Refining a minibinder against an RpiR family regulator

The starting design is a helical minibinder of 83 residues, set against an RpiR family transcriptional regulator from Enterobacterales. All structures and binding outcomes here are computed predictions, and none comes from an assay.

Target sequence: MNFKQVFSQADLSKTDLAILNCILDNPDACIDEGIRALSARCYSSPSTVVRLAKKLGFRGYLELVYFIKFNLAMAPAYLAEKSAPVAVSVQQQAQFLDLLDEGKILIHGSGFSQLVAQYMYNKFMTLGIDSYLSLWPDFDILDRETRFRFNMVIVISKSGNSGSALNWSEAVKRNDIRLAAFCGDGDSPLAQQADMSFIYEDRKKYDHDIYYPNPFFGHCLLGFENLIKAWFERRSR

Starting binder: SFYRKLMKNMSPAEEEDFHRKIKEIFYKAKRDRKDYKDDDDMMDGIKDEAEKELPDLFRKLSDDDKKKFYKYLDELKDHFDDF

The predicted pose of the binder on its target:
């Protein structure tokens, strides 16, 4: 977290940053246990913590803690640390990263997932990862003896139960190709059939209205970038 | 596939125009889903709008290829459910 950017109008010392990071690590504990417990954990004092809160424009400790909780810890939760997929195994992630290095990748998304697929394709071009973008139903491309043999197919599908997603799942199975799914529902047919499933939980209460706000696609983009980060980290070893 | 047959006969600009118009037709119909009795009624409206918006394509299609195109549009119904 870049606290100097968040609080750009204040001079933040190393001590100030340590206190702010202690709060960010567990704001609920700070609320429940109080300023004395936090001060002890940060090797500081309650008066120092109150002075920091007032320097940043807050009336006191709890106002600072609630600001950090709701504006830094929770509000960006699925845009930062909580953009990781739900129920992803370390093994499935490692398998996905291995397959990125090993050959040509087909990427498919339908509807708004087309934008996620397009993003992945563009990102792979910058990384030198050989990929093919398939945004429109053309399921027999895997059956052909073409000049490419796909190492993995990536399918992005919010429901994991669309006709398009299931047709891709069938096509990869009959051609013995590895399937990576980016889904909103871990219990969906696509997610259950995939070799690697990255699940970004999607609440279904509003999904019949095309105009309703939907964070799933944003979660996919952030989760994908976290996978790219892991890919770089592995390659630097 | 029929999709690849369509794309083979289009320039890059025509492909872009085709994809954009199909997206616009489907998203407008799904936005206005309440105006249709059921999904079959919505798909009839989509087919009618495709004829209006892609007249040059429809003039080039044989009667058999028009049937294949309408079948392809039916296959796209679920393709645009991801929103």

The binder's first, second and fifth helices gather around the target's loop residues Trp136 and Pro137. Its N-terminus lies by the target's Asp138 and Asp140, while its C-terminal tail reaches Phe112, Lys158 and Ile210. Each step makes one or two swaps in the parent sequence, meaning the best design so far. Swapped residues are always the binder's, and the residues they touch are the target's.

Tyr3, in the first helix, packs against Trp136, as does Lys23, in the second, which also hydrogen bonds to Gln114. How do Tyr3 to Glu and Lys23 to Arg compare with the parent sequence?

Result: The variant probably underperforms it badly, and no reliable pose emerges. Replacing a ring with a charge may spoil the pocket around Trp136, though Arg23 could share the blame.

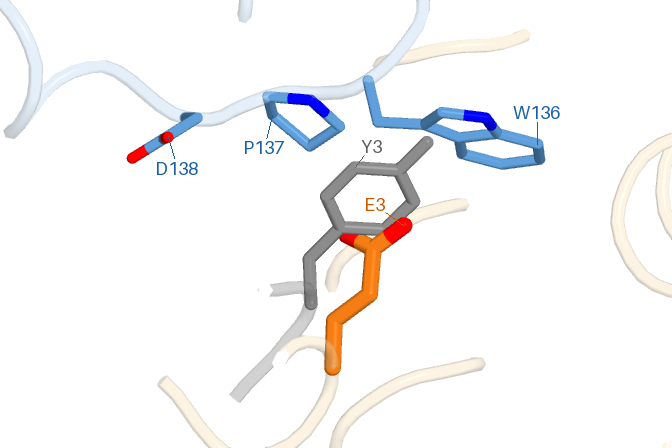
Tyr3 to Glu near Trp136, Pro137 and Asp138, with the old side chain gray, the new one orange and target residues blue. Dashes in these pictures mark polar contacts in a single prediction; the text counts only contacts that most of the models share.

Phe80, in the fifth helix, rests on Trp136. Asp82, in the tail, hydrogen bonds to Ser113 and the backbones of Phe112 and Lys158. Do Phe80 to Ser and Asp82 to Glu make a better or a worse binder?

Result: A much worse one is predicted, with no dependable placement. Serine offers little nonpolar surface, and glutamate may be too long for its polar niche.

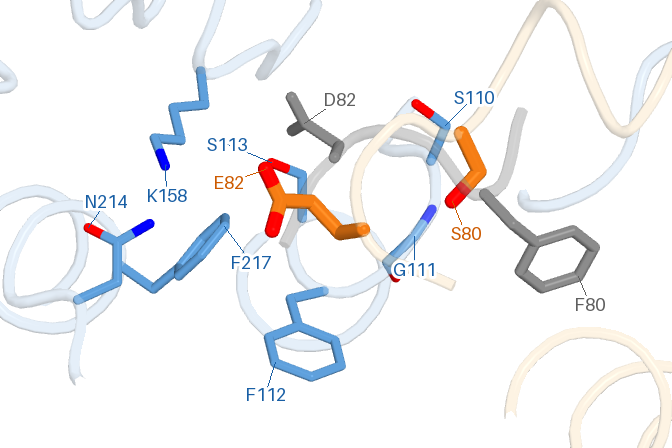
Asp82 to Glu and Phe80 to Ser, laid onto the parent's pose near Phe112, Ser113 and Lys158.

Ser1 hydrogen bonds to Asp138, and Tyr72, in the fifth helix, leans on Pro137. What is the impact of Ser1 to Asn and Tyr72 to Val on binding?

Result: Negative, most likely. The pose becomes uncertain. Aromatic rings stack well on proline, and valine may be too short to substitute, though neither swap is tested alone.

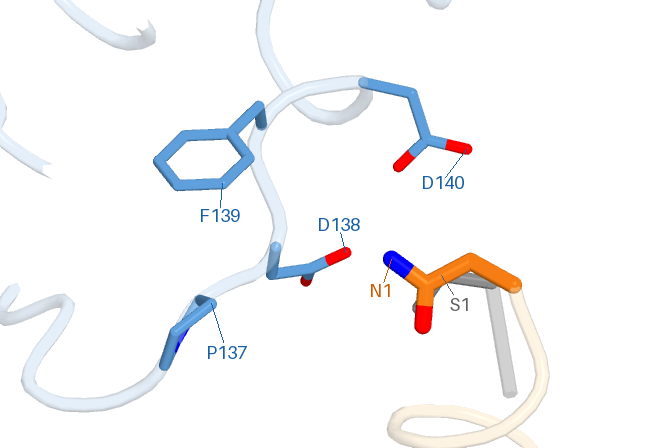
Ser1 to Asn, laid onto the parent's pose near Asp138 and Asp140.

Arg4, in the first helix, forms salt bridges with Asp138 and Asp140 but sits near the like-charged Arg144. His19, in the second, touches Trp136. Do Arg4 to Tyr and His19 to Lys render the binder less effective?

Result: Yes, far less effective by prediction, with no convincing pose. Losing the salt bridges, the ring beside Trp136, or both could explain it.

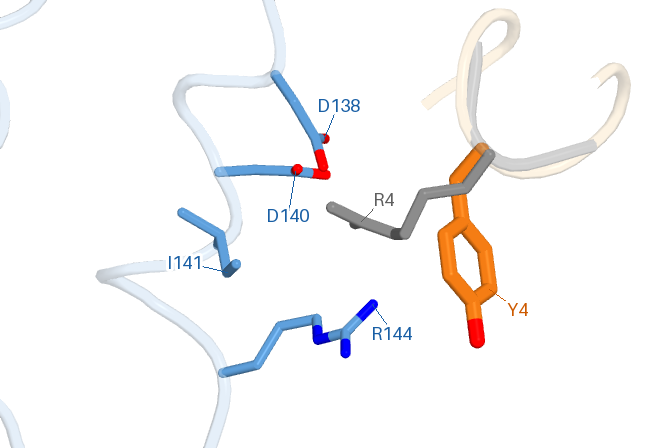
Arg4 to Tyr, laid onto the parent's pose near Asp138, Asp140 and Arg144.

Ile46, in the third helix, has no lasting target contact. The terminal Phe83 packs against Phe112, Asp209 and Ile210, and its backbone bonds to Lys158 and Asn214. Do Ile46 to Val and Phe83 to Met impair binding?

Result: No, predicted binding is left about intact. Met83 gives up Asp209 and Asn214 but keeps Phe112 and Ile210, which apparently suffices here. The parent sequence stays.

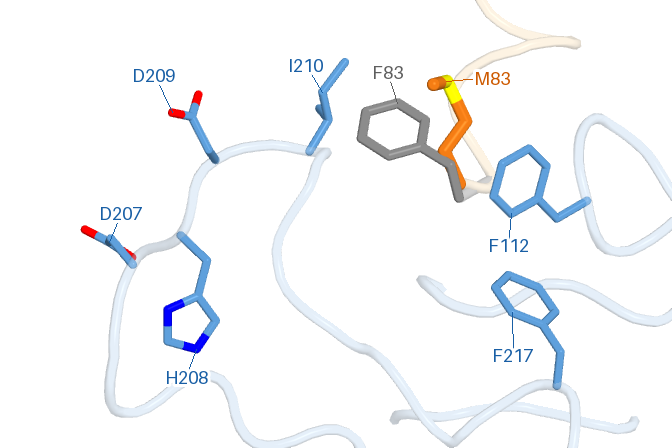
Phe83 to Met near Phe112, Asp209 and Ile210.

Phe83 therefore still lies on Phe112, Asp209 and Ile210. Is Phe83 to Tyr predicted to improve on the parent sequence?

Result: Yes, an improvement, and it is carried forward. Tyrosine keeps the same contacts, so they do not explain the gain. Its hydroxyl may suit the polar rim of this patch.

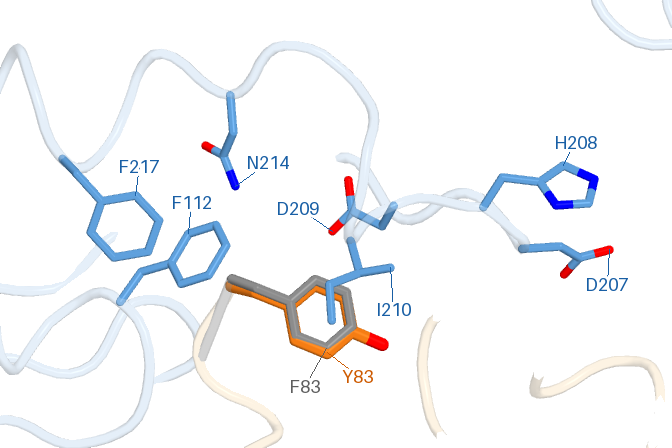
Phe83 to Tyr near Phe112, His208, Asp209 and Ile210.

Neither Ser11, in a loop, nor Arg33, in the second helix, steadily touches the target. How do Ser11 to Thr and Arg33 to Gly affect the binder?

Result: It probably underperforms the parent sequence. Both positions remain out of contact, and Tyr72 even gains a hydrogen bond to the Pro137 backbone. The cost may lie in the binder's fold, since glycine favors helices poorly.

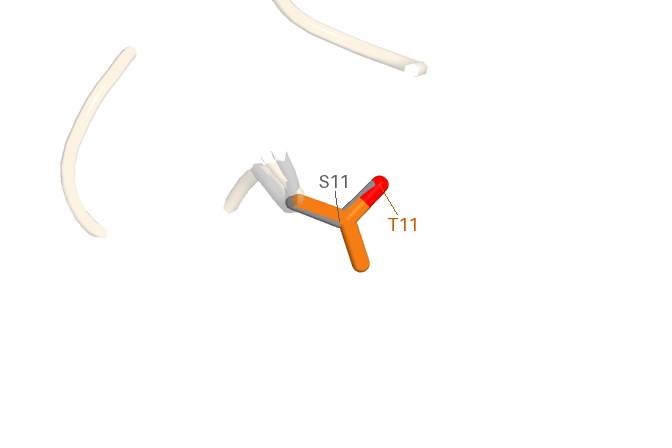
Ser11 to Thr, with no target residue close enough to draw.

Arg4 pairs with Asp138 and lies against Arg144, while Leu76, in the fifth helix, packs on Trp136 and Pro137. Do Arg4 to Leu and Leu76 to Lys give a better or a worse binder?

Result: A far worse one, according to the prediction, and it finds no settled pose. Burying lysine against nonpolar rings is a plausible cause, but the salt bridge disappears too.

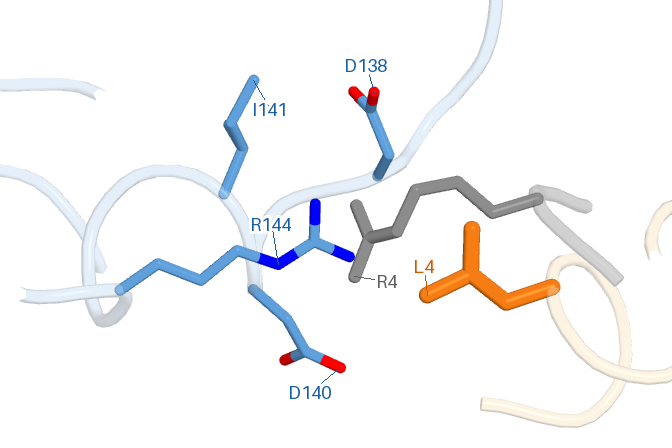
Arg4 to Leu near Asp138, Asp140 and Arg144.

Arg4 still sits between Asp138 and Arg144, and Lys23 touches Gln114 and Trp136. How would you describe the impact of Arg4 to His and Lys23 to Glu on binding?

Result: Negligible, most likely, so neither is kept. His4 trades the salt bridge and the repulsion for a hydrogen bond to Arg144. Glu23 keeps Trp136 but loses Gln114, and His79 loses a bond to Ser110. Gains and losses may cancel.

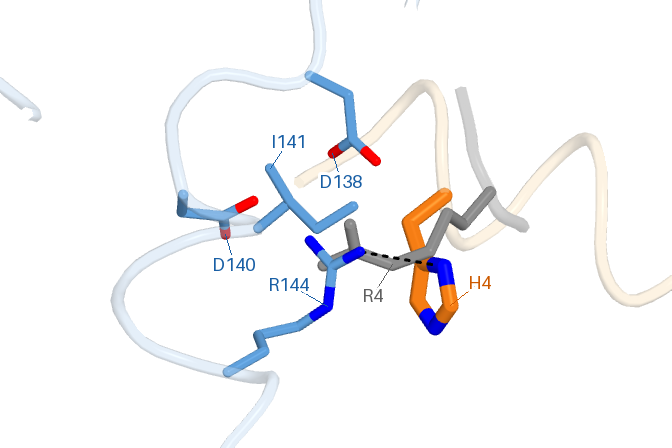
Arg4 to His near Asp138, Asp140 and Arg144.

Lys30, in the second helix, rests on Ile210, and Arg4 has the same charged neighbors. Do Arg4 to His and Lys30 to Leu make the binder less effective?

Result: No, it is predicted to be far more effective, and both swaps enter the parent sequence. His4 packs on Arg144 and Leu30 on Ile210. Asp82 shifts from Phe112 and Ser113 toward Ser157 and Ser159, Tyr72 bonds to the Pro137 backbone, and Lys23 releases Gln114. Leucine plausibly suits isoleucine better than lysine does, and histidine should ease the repulsion, but neither is tested alone.

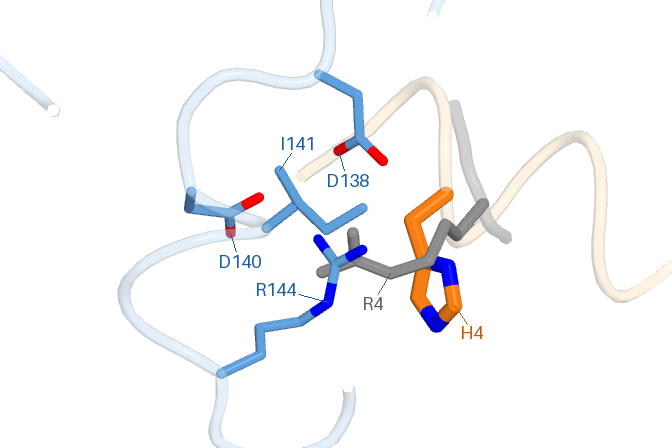
Arg4 to His beside Asp138, Asp140, Ile141 and Arg144.

Tyr27, in the second helix, spans Phe112 and Ile210, and Phe80 lies on Trp136. Do Tyr27 to Met and Phe80 to Ile impair binding?

Result: Yes, predicted binding is severely impaired, with no trustworthy pose. Both replacements are hydrophobic, which suggests that ring shape matters at one or both positions.

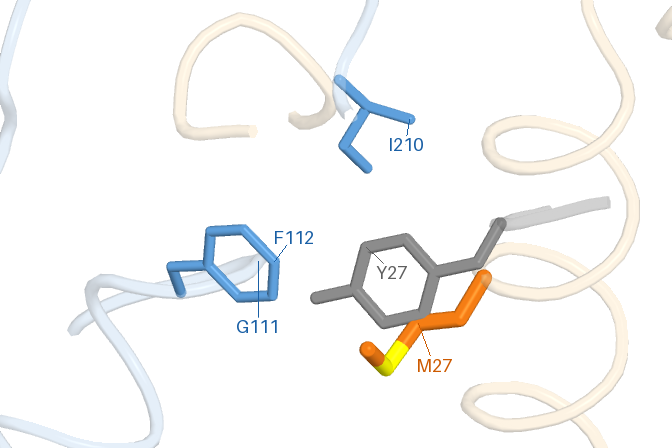
Tyr27 to Met near Gly111, Phe112 and Ile210.

Leu30 covers Ile210, and Phe80 still meets Trp136. Are Leu30 to Arg and Phe80 to Met predicted to be an improvement?

Result: No, a large step backward, leaving the pose unresolved. Arginine returns a charge to a nonpolar contact, and methionine may not match the fit of a flat ring.

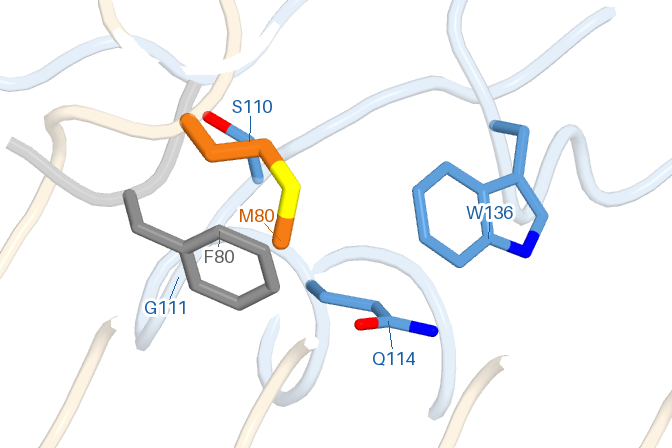
Phe80 to Met near Ser110, Gln114 and Trp136.

Arg33 still has no steady partner on the target. How does Arg33 to Gly alone compare with the parent sequence?

Result: It probably underperforms by a wide margin, even though His4 gains a hydrogen bond to Arg144. The contacts offer no explanation. Glycine may loosen the helix that carries Tyr27 and Leu30.

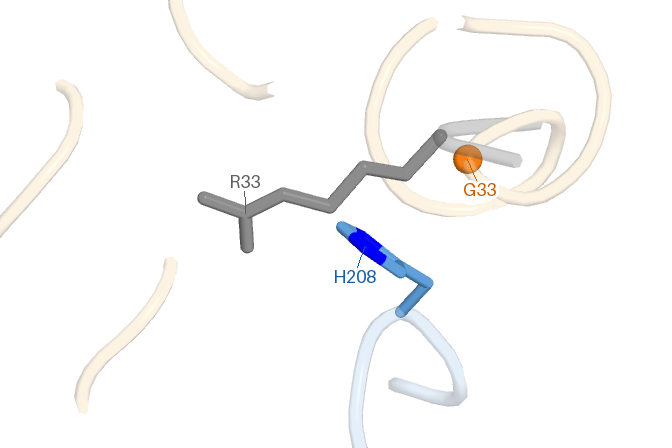
Arg33 to Gly near His208.

Asp82 now hydrogen bonds to Ser157 and Ser159 and touches Ser162, while Phe80 sits on Trp136. Do Phe80 to His and Asp82 to Ser yield a better or a worse binder?

Result: A much worse one is expected, and no firm pose appears. Histidine may be too polar beside Trp136, and serine lacks the carboxylate that the serine-rich loop seems to favor.

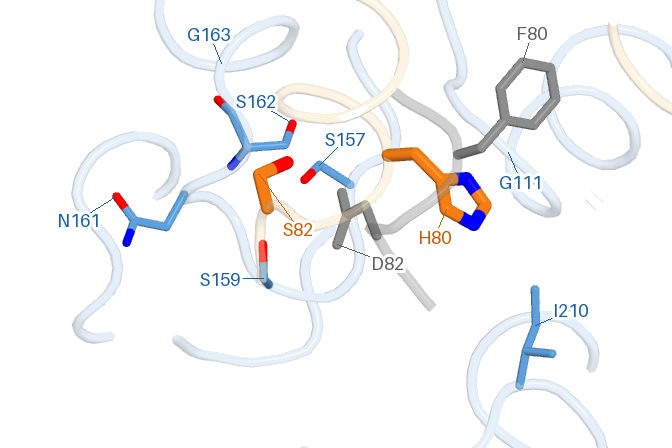
Asp82 to Ser and Phe80 to His, laid onto the parent's pose near Ser157, Ser159 and Ser162.

Lys23 packs on Trp136, while Glu75, in the fifth helix, makes no regular contact. What impact do Lys23 to Glu and Glu75 to Leu have on binding?

Result: Positive, most likely, and both are carried forward. Glu23 stays on Trp136, Leu75 reaches Pro137 and Phe139, and Asp82 adds contacts with Ser110, Lys158 and Ser162. The new nonpolar packing is an attractive explanation, although the swaps are not separated.

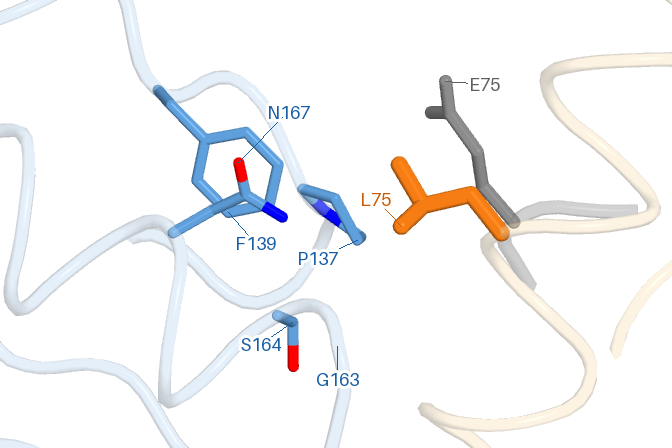
Glu75 to Leu near Pro137, Phe139 and Ser164.

Asp48, in the third helix, lies away from the interface. Does Asp48 to Lys render the binder less effective?

Result: No, about equally effective in the prediction, and it is not kept. Lys48 also makes no lasting contact, which probably explains why reversing the charge matters so little.

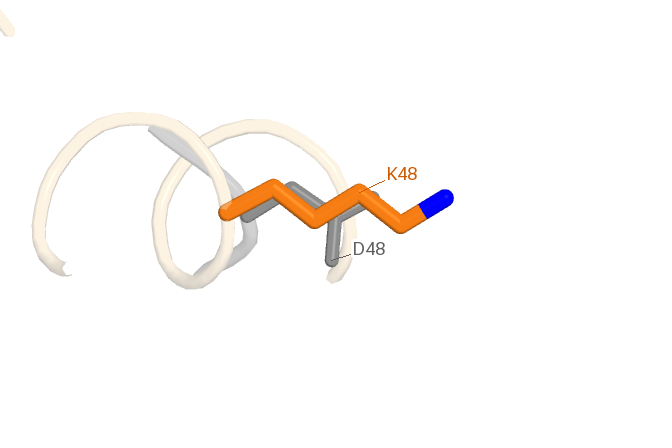
Asp48 to Lys, with no target residue near enough to show.

Ile22, in the second helix, packs against Trp136. Does Ile22 to Met impair binding?

Result: No, modelled binding is essentially unchanged, and the parent sequence stays. Met22 also meets Trp136, so this spot seems to accept either nonpolar shape.

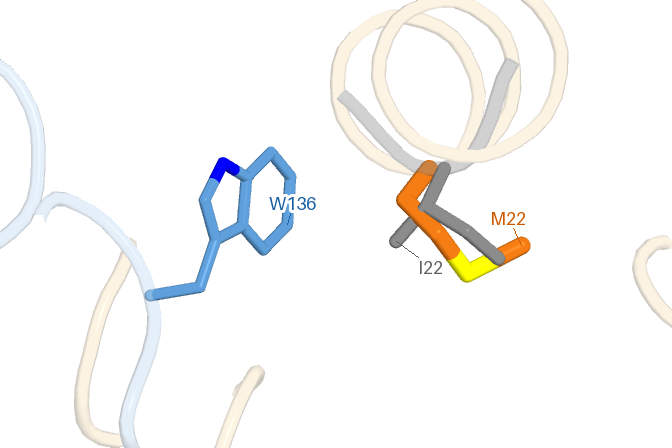
Ile22 to Met beside Trp136.

His4 hydrogen bonds to Arg144. Tyr83 packs on Phe112, Asp209 and Ile210 and bonds to the His208 backbone. Are His4 to Tyr and Tyr83 to Met predicted to improve on the parent sequence?

Result: No, a step backward. Tyr4 touches Arg144 without the hydrogen bond, and Met83 loses His208 and Asp209. Tyr27 and Leu30 slip off Ile210, and Asp82 loses its bond to Lys158. Tyr83 may help seat this whole end, though either swap could contribute.

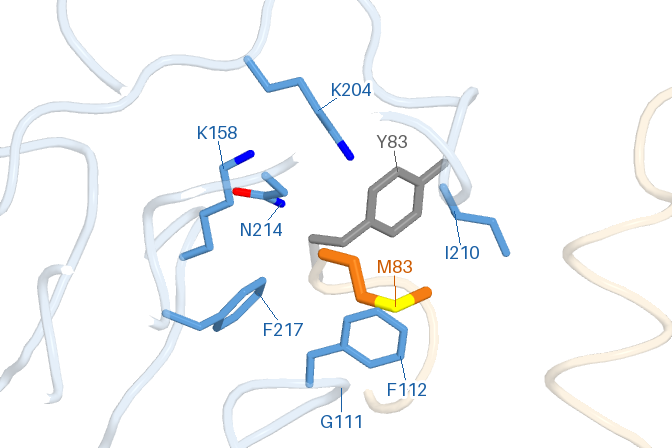
Tyr83 to Met near Phe112, Lys158, Ile210 and Asn214.

The best design overall carries Arg4 to His, Lys23 to Glu, Lys30 to Leu, Glu75 to Leu and Phe83 to Tyr. It is predicted to bind far better than the start, with a confidently modelled interface.

Final binder: SFYHKLMKNMSPAEEEDFHRKIEEIFYKALRDRKDYKDDDDMMDGIKDEAEKELPDLFRKLSDDDKKKFYKYLDLLKDHFDDY

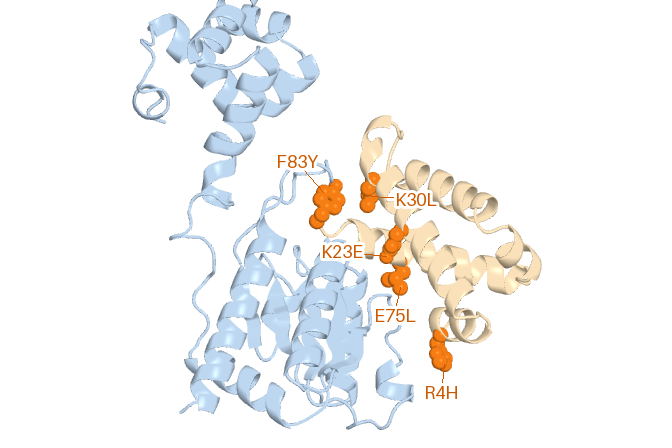
The final complex, with the target pale blue, the binder pale orange and the changed side chains as orange spheres.

What does this target want? The predictions favor enclosing its Trp136 with the binder's Tyr3, His19, Leu76, Phe80 and either isoleucine or methionine at 22. Every variant lacking Phe80 fares far worse, though each has a second swap. The target's Pro137 and Phe139 suit ring or nonpolar cover from Tyr72 and Leu75, and its Phe112 and Ile210 suit Tyr27, Leu30 and Tyr83, where tyrosine outdoes phenylalanine.

Polar anchors complete the favored interface: the binder's Asp82 among the target's serines, His79 bonding to Gln114 and Ser164, Ser1 by Asp138 and Asp140, and His4 against Arg144. The predictions argue against glycine at binder position 33 and, less firmly because the swaps come in pairs, against charges at 3, 30 or 76, losing the aromatic rings at 27, 72 or 80, and lengthening or removing the carboxylate at 82.